A tyrosine on a strand of Gp8, a protein from the tailed phages (Caudoviricetes), was the landmark of this binding site. A second tyrosine lay in the loop just beyond it.

Target sequence: MQPPHGLTPEILRTYPGGHLLSKDLTQEHVDAVVATVRKLCGWHVFPVATTEYSFPWRGDPEFLVPTKRLVSVESVTCGDLSIPNEDIVFYPYGEVNLLRRVHGTPWRVARPMTVTMTHGYEDAPGLVGVIAQMLTRAFTSTGGGDGNLTVGNMSYGLSTGITPKSSEWLIIDQYRLHPV

Starting minibinder, 67 residues: SDPNSIYSSPKYQEEMRKVKELRKQMLAELDRVLAEAKKNGEDVEEVESAVLKEYKKKFEAIAKEFA

Both binder helices rested against that landmark, target Y91, while the binder's N-terminal loop reached toward target H178. All structures and outcomes here were predicted by computation, not measured. Each mutant was built from, and compared with, the best design so far, called the template.

## Mutant 1: L30I and K56N

The model suggested that L30I with K56N left affinity far lower. Binder K56 had hydrogen-bonded to the backbone of target N85 and I88, whereas L30 only grazed the target. The mutant had no reliable placement. Asparagine may have been too short to replace lysine, though neither change was tested alone.

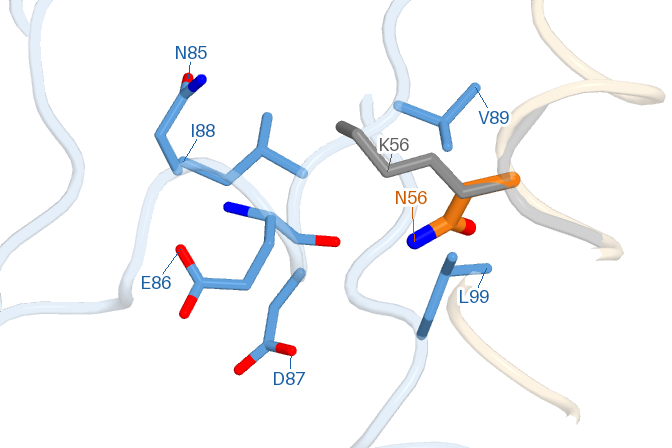
K56N near target N85, I88 and L99, overlaid on the earlier pose, with the old side chain gray, the new one orange and target residues blue. Here and below, any dashes link polar atoms that lie close in one sampled model; only those that persist from model to model count as bonds in the text.

## Mutant 2: K20R and S49T

With K20R and S49T in place, predicted binding was stronger, and this mutant became the template. Binder position 20 made no consistent contact with either side chain, and position 49 merely brushed target R100 throughout. The contacts did not explain the gain.

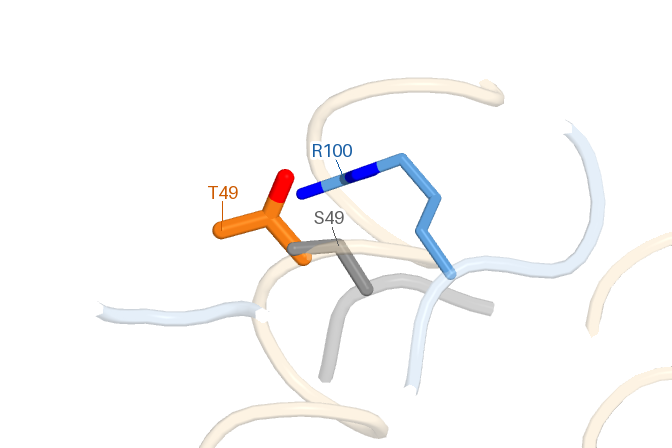
S49T beside target R100.

## Mutant 3: E15M and A63R

For E15M with A63R, the computed binding outlook was positive, and both were carried forward. Binder E15 had made no lasting contact, but methionine packed against target Y91 and Y93. R63 kept alanine's contact with target Y91, reached target F90 and hydrogen-bonded to its backbone. Long, flexible side chains can lie along aromatic rings, so either change could have helped.

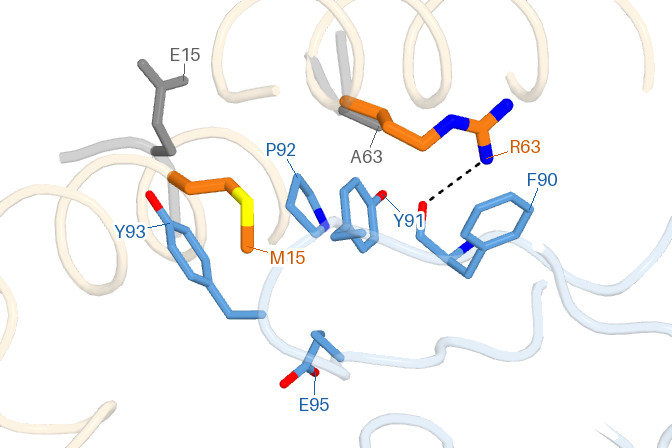
E15M and A63R around target F90, Y91 and Y93.

## Mutant 4: N4A and K56Y

The model indicated that N4A with K56Y left affinity far lower. Binder position 4 lost its hold on target H178. The binder adopted a different pose, with Y56 against target T14, Y15, P16 and H19. A rigid, uncharged ring probably could not reproduce lysine's bonds to the target backbone.

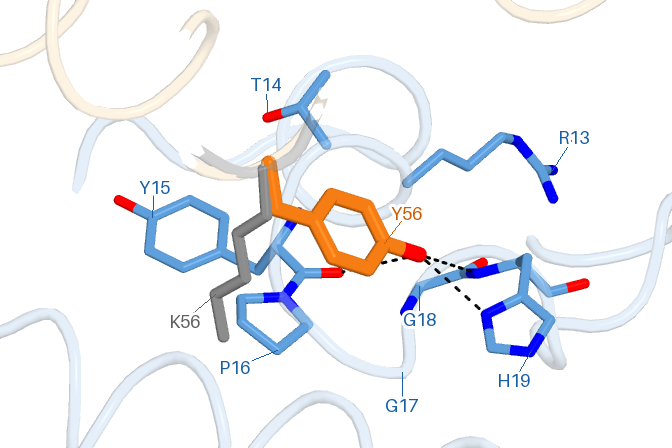
K56Y near target Y15, P16 and H19, with the old binder overlaid on the new pose.

## Mutant 5: S5V

With S5V in place, binding was predicted to be stronger, giving a new template. Valine packed against target H178 as serine had, and binder D2 gained a backbone hydrogen bond to that histidine. A nonpolar side chain may have seated the loop better against the ring.

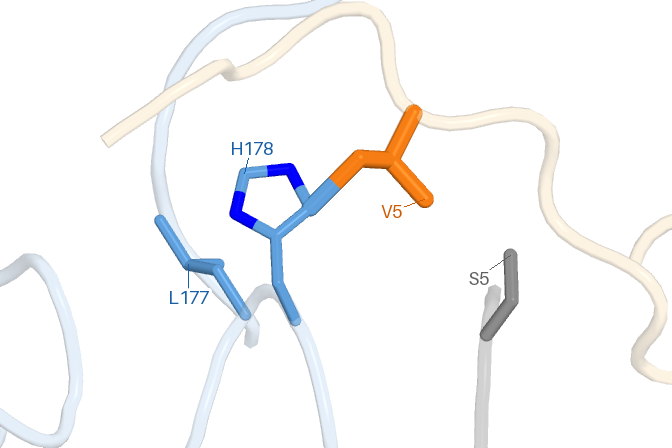
S5V by target L177 and H178, with the old binder overlaid on the new pose.

## Mutant 6: K11R and F59Y

The modelled binding outlook for K11R with F59Y was strongly negative. Binder position 11 still only skimmed target Y93, and Y59 packed against target V89 and L99 as phenylalanine had. A salt bridge from binder R20 to target E62 disappeared. The added hydroxyl may have suited this hydrophobic patch poorly, but its effect was not isolated.

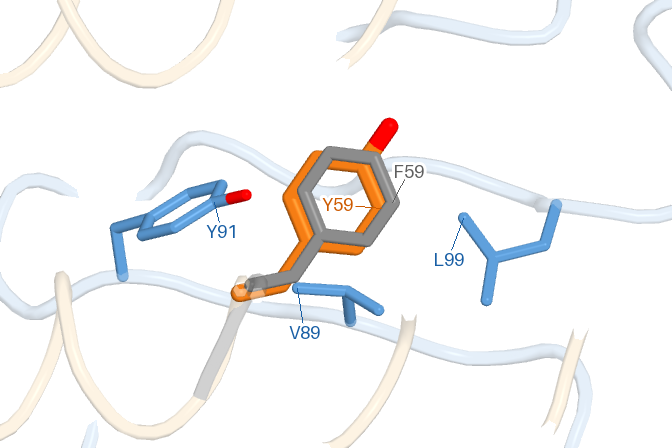
F59Y among target V89, Y91 and L99.

## Mutant 7: V5D

The model suggested that V5D left affinity lower. Aspartate still met target H178, but binder D2 lost its hydrogen bond there and binder Y12 left target L64, although binder N4 gained contacts. Together with S5V, this implied a preference for nonpolar side chains at position 5.

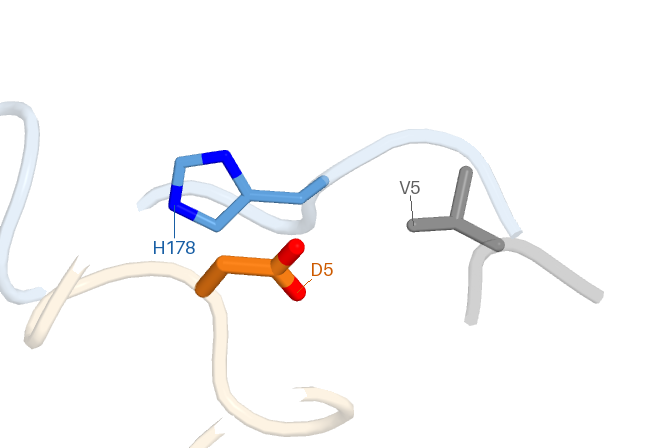
V5D against target H178, with the old binder overlaid on the new pose.

## Mutant 8: K11D and R63Q

With K11D and R63Q in place, computed binding was weaker. Binder position 11 remained peripheral. Q63 preserved the hydrogen bond to the backbone of target F90 but no longer packed against that residue. Arginine's extra length may have mattered, as may the loss of positive charge at both positions.

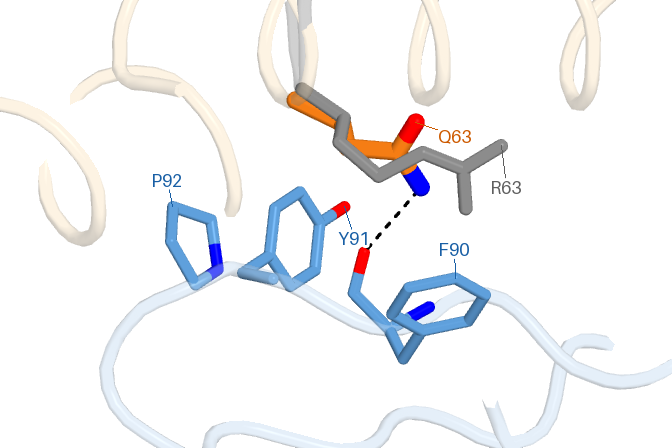
R63Q beside target F90, Y91 and P92.

## Mutant 9: F59L and R63E

For F59L with R63E, the predicted binding outlook was strongly negative. Binder F59 had covered target V89 and L99, and R63 had engaged target F90 and Y91. The mutant could not be positioned with confidence. Leucine offers less surface, and glutamate cannot donate a side-chain hydrogen bond to a backbone carbonyl, so both were plausible causes.

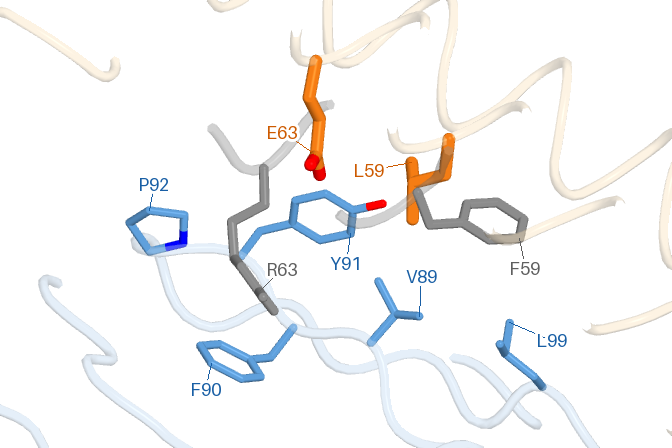
F59L and R63E near target V89, F90, Y91 and L99.

## Mutant 10: P3F and R23Y

The model indicated that P3F with R23Y left affinity far lower. Binder P3 had touched target Y53 and P66, whereas phenylalanine found no stable partner. Y23 packed against target L99 but gave up arginine's contact with target P61 and hydrogen bond to the backbone of target L98. Losing either proline's rigidity or arginine's reach could have been costly.

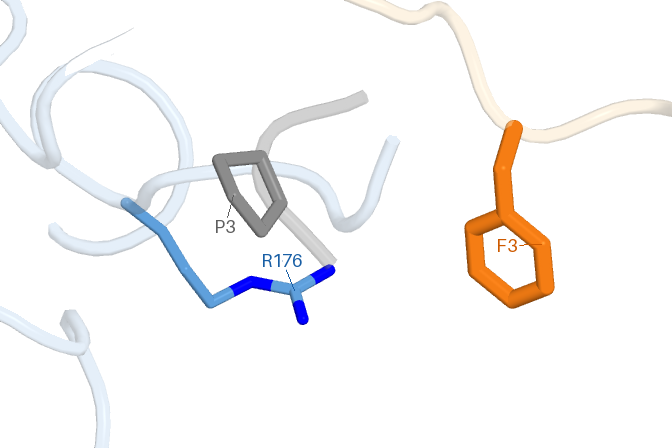
P3F near target R176, with the old binder overlaid on the new pose.

## Mutant 11: V5S and F59L

With V5S and F59L in place, predicted binding was far weaker. Serine still touched target H178, but restoring it reversed an earlier gain. Binder L59 reached target V89 and no longer target L99, suggesting that leucine was too small to span the patch.

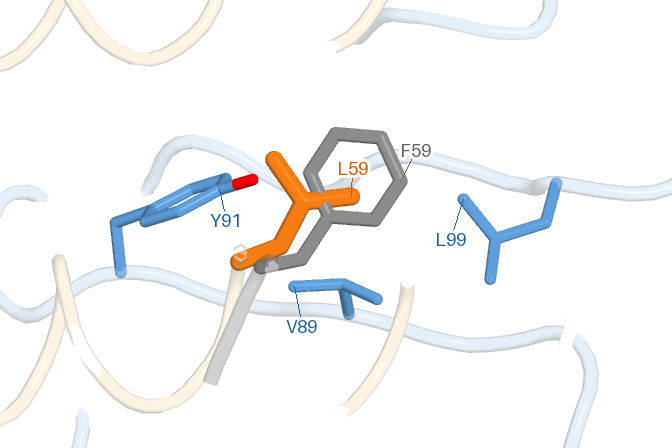
F59L among target V89, Y91 and L99.

## Mutant 12: M15V and M16Y

The computed binding outlook for M15V with M16Y was strongly negative. Binder V15 kept target Y93 but lost target Y91, presumably for lack of length. Y16 lost methionine's contact with target E95, and nearby binder Y12 let go of target L64 and E95.

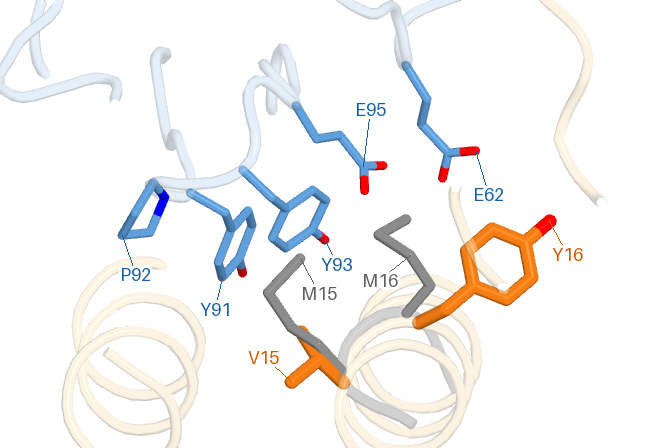
M15V and M16Y near target Y91, Y93 and E95.

## Mutant 13: V5M and Y12F

The model suggested that V5M with Y12F left affinity about where it was, so the template stayed. Methionine packed against target H178 as valine had. Binder F12 retained target L64 and Y93 but lacked tyrosine's hydrogen bond to target E95. The ring apparently mattered more than the hydroxyl, unless the changes offset each other.

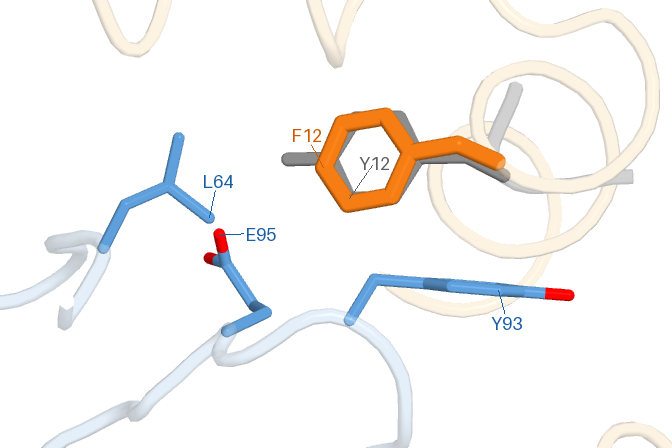
Y12F among target L64, Y93 and E95.

## Mutant 14: I6V

With I6V in place, modelled binding was about the same, and the change was not kept. Neither side chain made a persistent target contact, which probably explained the tolerance. Binder D2 lost its hydrogen bond to target H178 without evident cost.

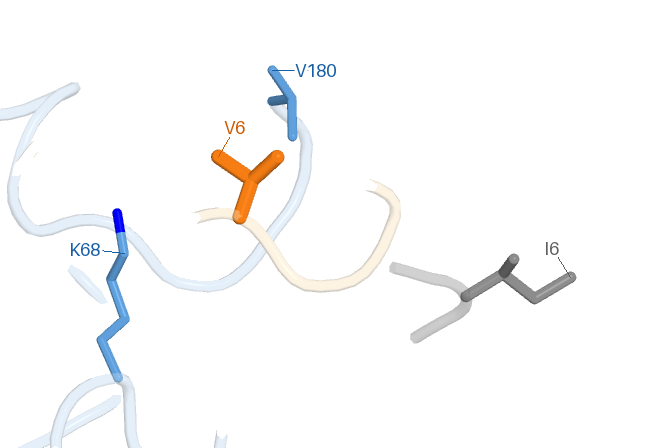
I6V near target K68 and V180, with the old binder overlaid on the new pose.

## Mutant 15: M16R and R20E

For M16R with R20E, the predicted binding outlook was strongly negative. Binder M16 had packed against target E95, and R20 had formed a salt bridge with target E62. Neither replacement held a contact. E20 was probably repelled by that glutamate, and arginine at position 16 did not take over the pairing.

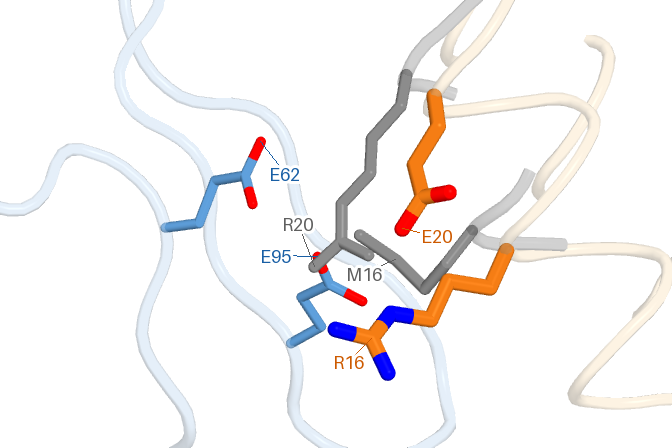
M16R and R20E near target E62 and E95.

## Mutant 16: D2L and Y7A

The model indicated that D2L with Y7A left affinity higher, and this mutant became the template. Binder L2 packed against target H178, replacing a backbone hydrogen bond, while A7 gave up most of tyrosine's contact with target L64. Binder V5 gained a backbone-to-backbone hydrogen bond with target L177, and binder I6 reached target K68. Added nonpolar contact, reduced bulk or both may have let the loop settle closer.

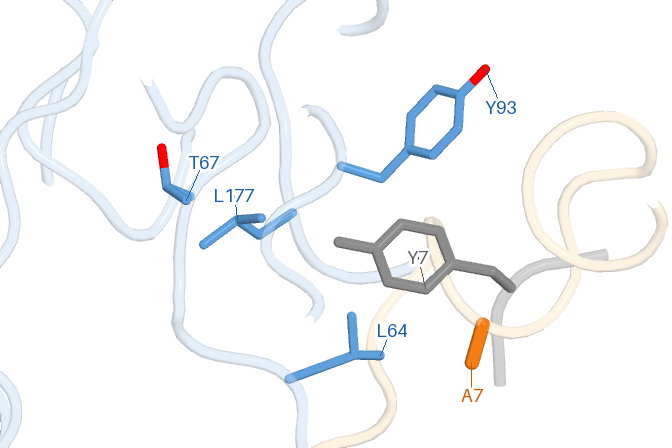
Y7A near target L64, Y93 and L177.

## Mutant 17: V19A and R23K

With V19A and R23K in place, predicted binding was far weaker. Binder A19 still touched target Y91. K23 kept the salt bridge to target E62 but lost target P61 and the backbone of target L98. The pose shifted, and the loop's newly gained contacts vanished. Charge alone may not have replaced arginine, although the smaller alanine could also have contributed.

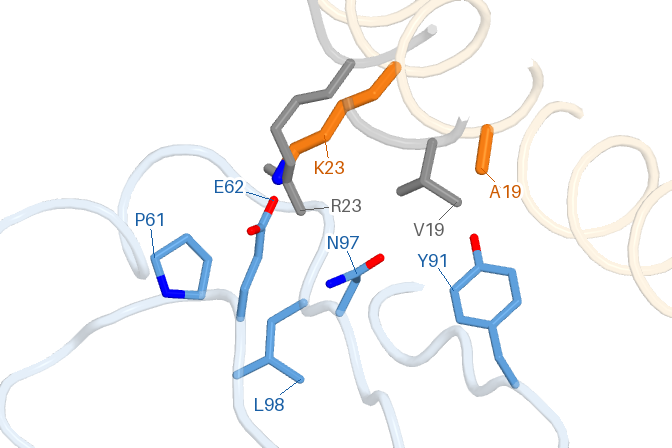
V19A and R23K near target P61, E62, Y91 and L98.

## What the predictions favored

Mutant 16 was the best design, carrying D2L, S5V, Y7A, E15M, K20R, S49T and A63R. Its interface was modelled with confidence, and its predicted binding was far stronger than that of the starting design.

Final sequence: SLPNVIASSPKYQEMMRKVRELRKQMLAELDRVLAEAKKNGEDVEEVETAVLKEYKKKFEAIRKEFA

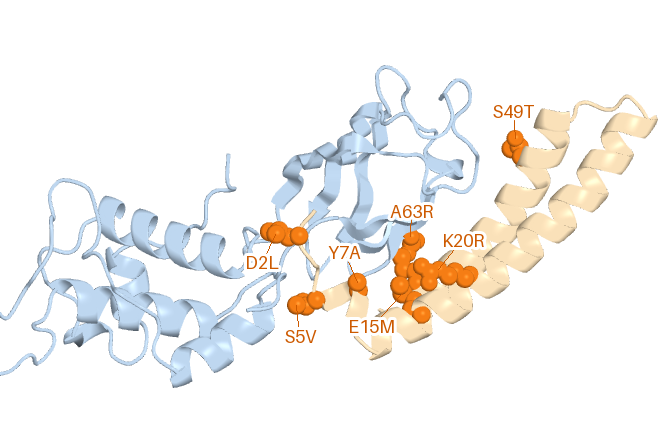
The final complex, with the target pale blue, the binder pale orange and side chains that differ from the start as orange spheres.

The predictions favored nonpolar cover for target Y91 and Y93, supplied by an aromatic residue at binder position 12 and by binder M15, V19 and F66. They favored phenylalanine at binder position 59 over target V89 and L99. Against target H178, they preferred valine or methionine at binder position 5, in a loop that also carried L2 and a small residue at position 7.

Around this core, they favored long, positive side chains: binder R20 and R23 at target E62, and binder K56 and R63 bonded to the target backbone at N85, I88 and F90. The features to avoid were serine or aspartate at binder position 5, acids at 20 or 63, and replacements for M15, M16, R23, K56 or F59. Except at position 5, these warnings rested on paired changes, so the blame on any single residue remained an inference.